The target is an immunity protein 35 domain-containing protein from Rhodobacterales, possibly a single domain of the full protein. The binding site runs along a helix that mixes charged and hydrophobic side chains, then through a loop and onto a short stretch of strand.

Target sequence: MAEEQQTLTAEAIVDKAFDYFEKLVSRGKQLDGVLLEGLEPEDDGWIVSIGFNGRRYETSEPTSPSAMAALSGFGSKTTKTVREVRHFHLDKQGNFQRLT

The binder is an antibody Fv, with residues numbered sequentially along each of its chains, VH and VL.

Starting design: VH: QVQLQQSDAELVKPGASVKISCKASGYTFTGNPMHWAKQKPEQGLEWIGYIYAGYGWIKYNEKFKGKATLTADKSSSTAYMQLNSLTSEDSAVYFCKRRFNNHWGQGTTLTVSS VL: DIQMTQSPASLSVSVGETVTITCRASENIDDFLAWYQQKQGKSPQLLVYAADNLADGVPSRFSGSGSGTQYSLKINSLQSEDFGSYYCQHYKNSKWTFGGGTRLEIK

Predicted structure:
């Protein structure tokens, strides 16, 4: 059957991408900040971008402008989160092609 | 910490309507579809549909079109399911569940009795 | 719509035994298959996703297998906390269908 007779909506494409996100990326873990970041057409399908909060790291920032405090690490620590994005390449029928 | 807190149990008369709520916290509500399911004793689980509040997308199981209406309030991060024209067949526990991860609401028991 | 046929409907077994629960889909579901455990009065809890991936925190005595239209959940060396109900669910295309369930009881 020709694919054009069963044209998928943007909703349906995103639904398929979320299935692959669970299978390949989250893998049953509790990921934080999961969001649809983009939906873009390409010649033979779609790119669905899904983002999430990834690795956390701590930084030390001085609570005083003193250079000695900065060198000694007497500043306060803060936790930063890096956003991660995965790009799901689907064809016109919504079949998974690759993850980047 | 992700939590889905559903409204309290309801006892209602046949023919009435009820609106069940599911308040989400600990994640970005508008970026994650909210699903609803029905569980009757001894009959297992049935999918009702979902709402993707950030895009206004709503999908229903055909069985529940006309019976259930899904809505959301983005400012309070709360999903709602309204059930209309209630009969004894609607007596069940209703769950909300966000699409990803193992996060179900605690369930809302609906009893439809004359 | 994709139908899910789960068997058996119930099992009566002893602690330490191995059990297998099966689900058959009416068409290929591309491994978009989850298994849930539900204790009486509680919400379902995810055991397996994508047919054979254990959810975080699930004991290794649980395993999922299968592909296409045939899927299984195996529980090795059953423990007392494993009694309850089990459901398979396909989630292909964000349409969900649950199997009829399997009640696992102490013999």
């Amino acid at each position: 059957m020709a694919e054009e007779q069963q044209t998928l909506t943007a909703e349906a494409i995103v639904d398929k991408a979320f299935d692959y996100f669970e299978k390949l990326v989250s893998r049953g873990k509790q990921l934080d900040g999961v969001l649809l970041e983009g939906l873009e057409p390409e010649d033979d399908g779609w790119i669905v971008s899904i983002g999430f909060n990834g690795r956390r790291y701590e930084t030390s920032e001085p609570t005083s402008p003193s250079a000695m405090a900065a060198l000694s690490g007497f500043g306060s620590k803060t936790t930063k989160t890096v956003r991660e994005v995965r790009h799901f390449h689907l064809d016109k029928q919504g079949n998974f092609q690759r993850l980047t | 910490q992700v939590q889905l807190q559903q409204s309290d149990a309801e006892l209602v008369k046949p023919g009435a309507s009820v609106k069940i709520s599911c308040k989400a916290s600990g994640y970005t509500f508008t970026g994650n579809p909210m699903h609803w399911a029905k569980q009757k004793p001894e009959q297992g689980l049935e999918w009702i549909g979902y709402i993707y509040a950030g895009y206004g997308w709503i999908k229903y199981n055909e069985k529940f079109k006309g019976k259930a209406t899904l809505t959301a309030d983005k400012s309070s991060s709360t999903a709602y399911m309204q059930l209309n024209s209630l009969t004894s067949e609607d007596s069940a526990v209703y769950f909300c569940k966000r699409r990803f991860n193992n996060h179900w609401g605690q369930g809302t028991t609906l009893t439809v009795s004359s | 719509d994709i139908q899910m046929t789960q068997s058996p409907a119930s099992l009566s077994v002893s602690v330490g035994e191995t059990v297998t629960i099966t689900c058959r889909a009416s068409e290929n579901i591309d491994d978009f298959l989850a298994w849930y455990q539900q204790k009486q009065g509680k919400s379902p809890q995810l055991l397996v996703y994508a047919a054979d991936n254990l959810a975080d925190g699930v004991p290794s005595r649980f395993s999922g297998s299968g592909s296409g239209t045939q899927y299984s959940l195996k529980i090795n060396s059953l423990q007392s906390e494993d009694f309850g109900s089990y459901y398979c669910q396909h989630y292909k295309n964000s349409k969900w269908t649950f199997g009829g369930g399997t009640r696992l009881e102490i013999k």

All structures and outcomes here are computed predictions, and none has been tested in the lab. Each variant is made from the best design so far and compared with it.

## VH F100R/N101I

In CDR-H3, VH F100 rests against target F18, F21, E22 and V34, while VH N101 touches target Q30. With arginine and isoleucine in their places, the variant is a poorer predicted binder and cannot be placed reliably on the target. Putting a charge into a largely hydrophobic patch is a plausible cause, though either substitution could be responsible.

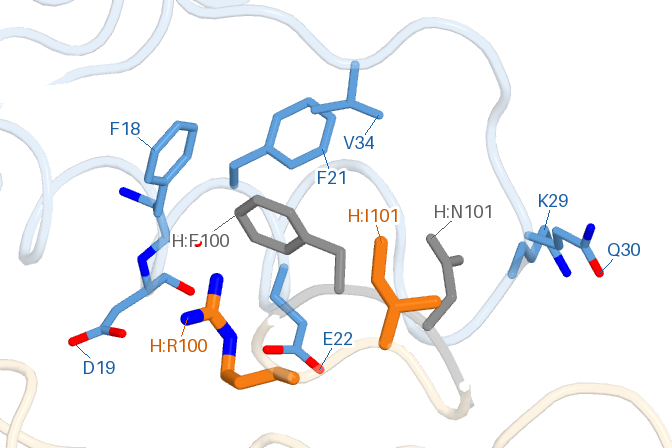
VH F100R/N101I laid onto the earlier design's pose near target F18, F21, Q30 and V34, with old side chains in gray, new ones in orange and target residues in blue. Only one of the repeated predictions is pictured each time, with dashes for its possible hydrogen bonds; the text goes by what most predictions agree on, which may be fewer bonds.

## VL F32W/Y91A

VL F32 lies against target D19, Y20 and K23, and VL Y91 just grazes target D19 and E22. Enlarging the first ring and removing the second gives a poorer predicted binder, with an uncertain binding position. Tryptophan may crowd the helix, or alanine may leave a gap.

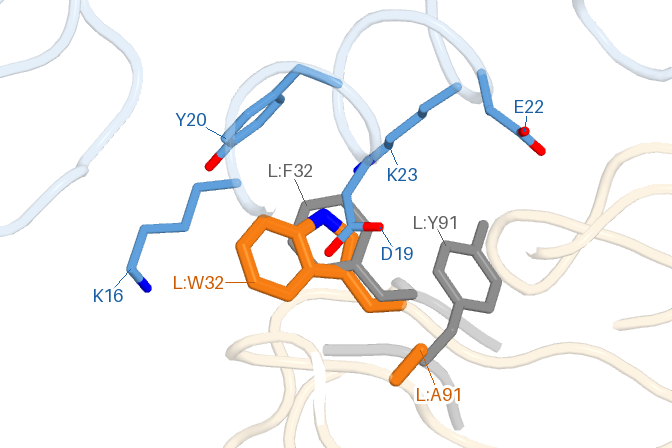
VL F32W/Y91A beside target D19, Y20, E22 and K23.

## VH Y50W

VH Y50, in CDR-H2, touches target E11 and D15 and hydrogen bonds to both. The tryptophan variant is a poorer predicted binder, and no dependable pose emerges. The larger ring probably cannot put its hydrogen bond donor where the tyrosine hydroxyl meets these acids.

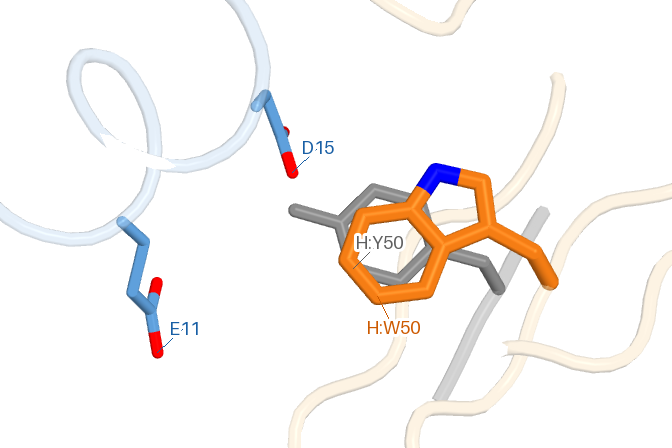
VH Y50W with target E11 and D15.

## VL D31W

VL D31 sits at the edge of the interface in CDR-L1, brushing target K23. Tryptophan here makes for a poorer predicted binder whose placement is unclear. So slight a contact explains little, but the big ring may be hard to accommodate.

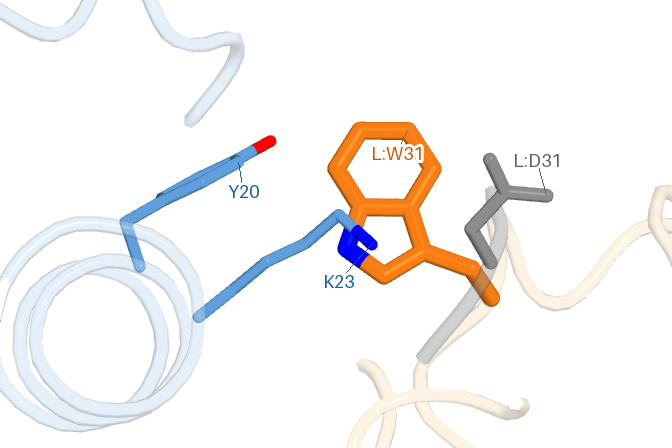
VL D31W near target Y20 and K23.

## VH G31T

VH G31, in CDR-H1, makes glancing contact with target V34, L35 and L36. Changing it to threonine yields a poorer predicted binder, again without a settled pose. A branched side chain may not fit so near the strand, or the loop may need glycine's backbone freedom.

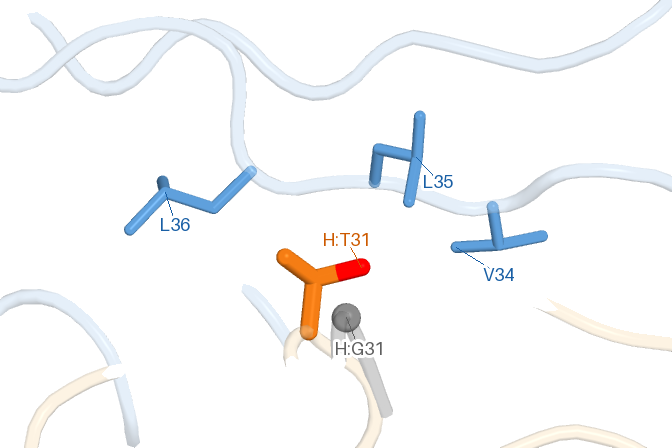
VH G31T next to target V34, L35 and L36.

## VL N93P

In CDR-L3, VL N93 hydrogen bonds to target K16 and, through its backbone, to target D19. The proline variant is a poorer predicted binder and finds no convincing position. Proline has neither a polar side chain nor a backbone NH, so it likely gives up both bonds. The starting design remains the best design so far.

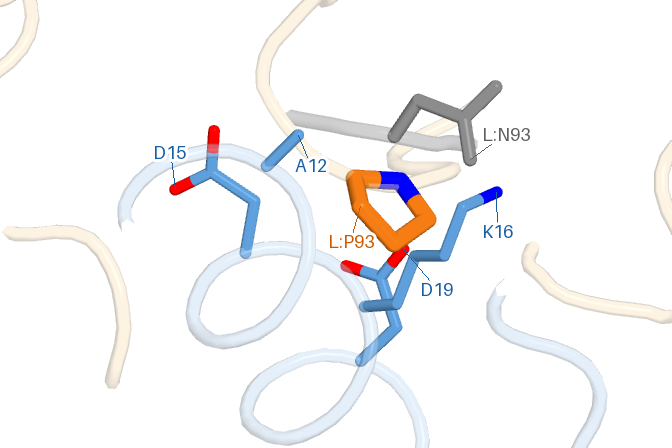
VL N93P laid onto the earlier design's pose, by target D15, K16 and D19.

## VH N101G

VH N101 leans on target Q30 in the loop. Removing its side chain produces a better predicted binder, and N101G is carried forward. The glycine only skims target K29 and Q30, while VL N93 gains close contact with target K16. A smaller, more flexible residue may let the Fv settle more comfortably against the helix.

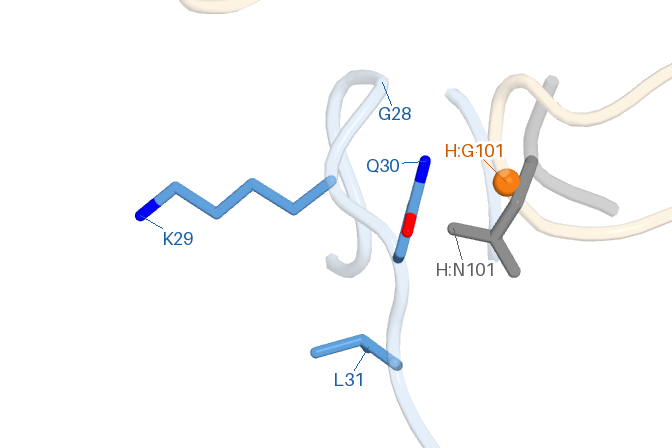
VH N101G beside target G28, K29, Q30 and L31.

## VH Y55R

In the best design so far, VH Y55 lies against target L36 and hydrogen bonds to its backbone. With arginine, the design is a better predicted binder, so Y55R joins N101G. The arginine still rests on target L36, presumably through its long aliphatic stem, but the hydrogen bond is gone. These contacts don't explain the gain.

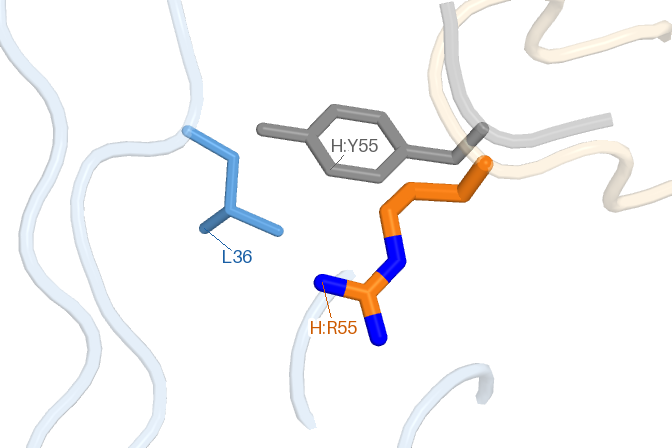
VH Y55R against target L36.

## VH Y50F/R99V

VH Y50 hydrogen bonds to target E11 and D15. VH R99 forms salt bridges with target D19 and E22 and a hydrogen bond to the backbone of target F18. Swapping in phenylalanine and valine leaves a much poorer predicted binder with no reliable pose. Both substitutions strip polar partners from the helix's acidic residues, which probably accounts for the loss, though their shares can't be separated.

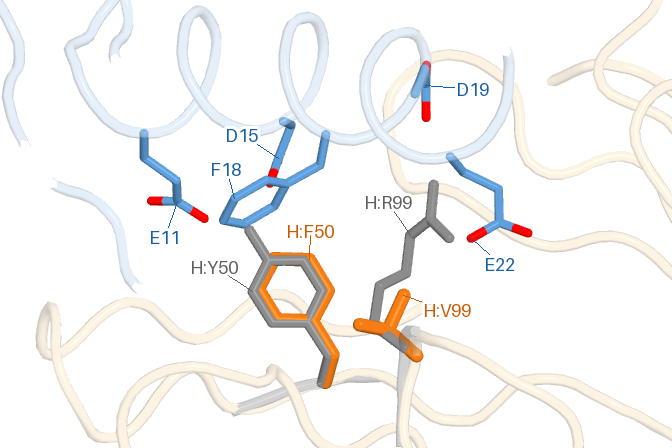
VH Y50F/R99V laid onto the earlier design's pose, facing target E11, D15, F18, D19 and E22.

## VH F100V/VL N93P

VH F100 nestles against target F18, F21 and V34, and VL N93 bonds to target K16 and D19. Valine and proline together make a far poorer predicted binder, whose position on the target is unresolved. Valine may be too short to fill the hydrophobic patch, but proline was already unfavorable alone, so the cost of F100V is unknown.

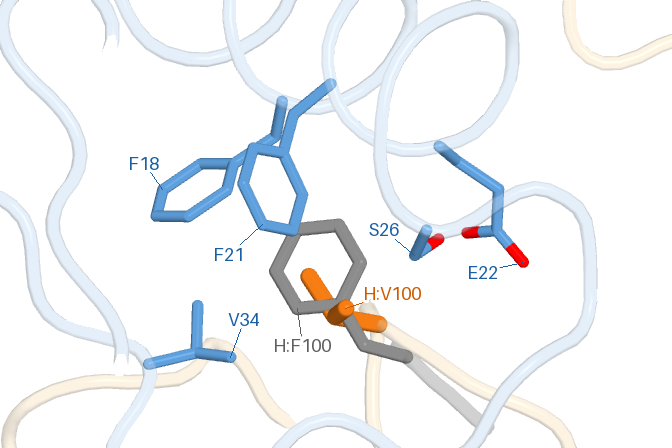
VH F100V among target F18, F21, E22 and V34.

## VH G101Y/VL Y49F

VH G101 scarcely reaches target K29. VL Y49, a framework residue, lies along target R27 and G28 and hydrogen bonds to the backbone of R27. This variant is a much poorer predicted binder. The new VH tyrosine presses on target K29 and Q30, and the VL phenylalanine keeps its packing but loses the hydrogen bond. Bulk at VH 101, the missing hydroxyl at VL 49, or both could be to blame.

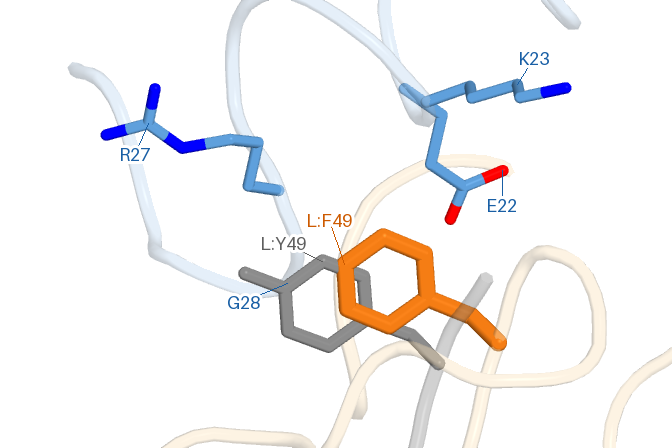
VL Y49F alongside target E22, K23, R27 and G28.

## VL D31G

VL D31 still makes only a faint contact with target K23. As a predicted binder, the glycine variant is about level with the best design so far, and it is not kept. Glycine has no persistent contact with the target. The aspartate therefore seems to add little, which suggests that tryptophan's trouble here was its bulk.

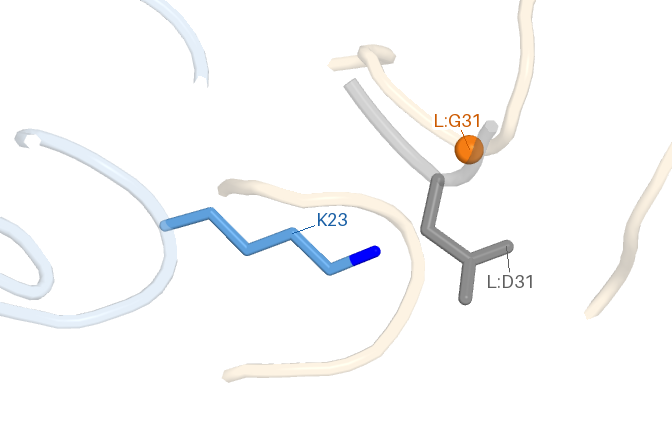
VL D31G near target K23.

## VL N93W

VL N93 both touches and hydrogen bonds to target K16, and its backbone bonds to target D19. Tryptophan turns the design into a far poorer predicted binder. It keeps the contact with K16 and the backbone bond to D19, but the hydrogen bond to K16 disappears, as does the one between VH Y50 and target E11. The position seems to need a compact polar side chain, and a large ring may disturb contacts beyond its own.

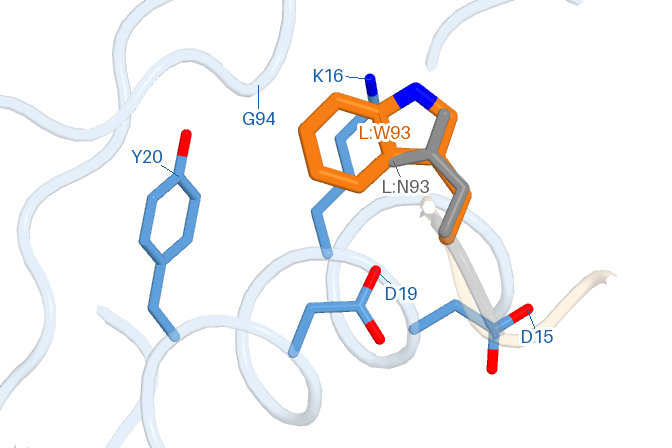
VL N93W with target D15, K16, D19 and Y20.

## VH Y52S/VL N93Y

VH Y52 spans target F18 and L36, while VL N93 holds target K16 and D19. With serine and tyrosine respectively, the result is a much poorer predicted binder that cannot be positioned with confidence. Serine would uncover hydrophobic surface, and tyrosine may repeat tryptophan's difficulty at VL 93. Neither is tested alone.

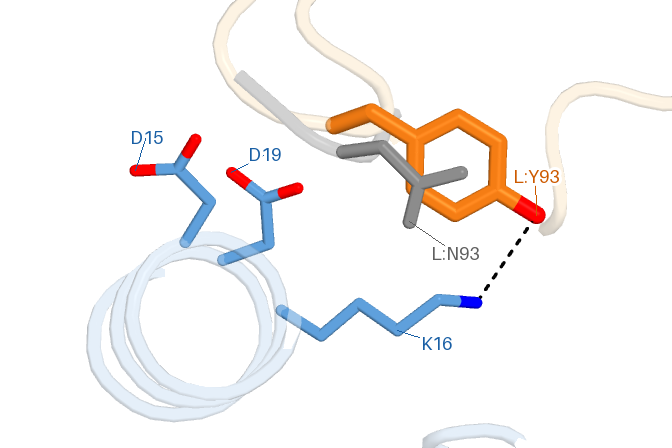
VL N93Y by target D15, K16 and D19.

## VH T28I/VL S94G

VH T28 touches target L35. VL S94 sits against target D15, with a backbone hydrogen bond to target D19. Isoleucine and glycine together give a better predicted binder, and both are kept. The isoleucine covers target G33 as well as L35, while the glycine only brushes target D15 and D19. Added hydrophobic contact may help, as may extra room in CDR-L3, but neither substitution can take the credit alone.

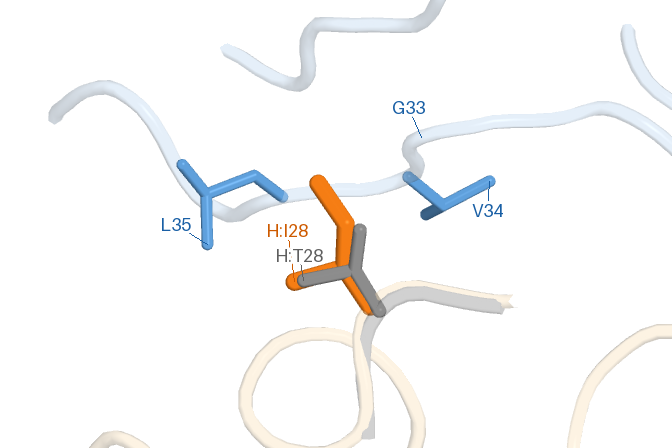
VH T28I beside target G33, V34 and L35.

## What this target wants

The best design overall carries VH T28I/Y55R/N101G and VL S94G. It is a far better predicted binder than the starting design, and its interface is modelled with confidence.

Final design: VH: QVQLQQSDAELVKPGASVKISCKASGYIFTGNPMHWAKQKPEQGLEWIGYIYAGRGWIKYNEKFKGKATLTADKSSSTAYMQLNSLTSEDSAVYFCKRRFGNHWGQGTTLTVSS VL: DIQMTQSPASLSVSVGETVTITCRASENIDDFLAWYQQKQGKSPQLLVYAADNLADGVPSRFSGSGSGTQYSLKINSLQSEDFGSYYCQHYKNGKWTFGGGTRLEIK

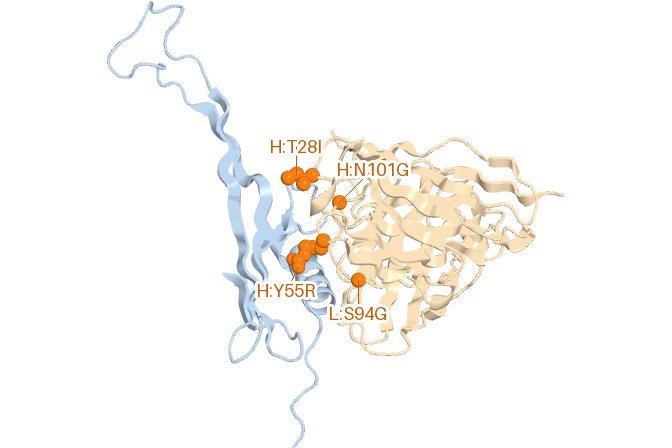
The whole final complex, with the target in pale blue, the binder in pale orange and side chains that differ from the start as orange spheres.

The predictions favor polar partners for the helix's charged residues. VH Y50 and K59 meet target E11 and D15, VH R99 pairs with target D19, and VL N93 bonds to target K16 and D19. The evidence is most direct for tyrosine at VH 50 and asparagine at VL 93, where single substitutions lower predicted binding.

Aromatic rings cover much of the remaining surface: VH F100 on target F18, F21 and V34, VH Y52 on target F18 and L36, VH W57 on target A10 and V14, and VL F32 on target Y20. VL Y49 bonds to the backbone of the target loop. Keeping them all is the cautious choice, though they were changed only in pairs or, for W57, not at all.

Toward the edges, the predictions favor glycine at VH 31 and 101, arginine at VH 55, and isoleucine at VH 28 together with glycine at VL 94. They argue against tryptophan at VH 50, VL 31 or VL 93, proline at VL 93, and stripping away the polar groups that face the acidic helix.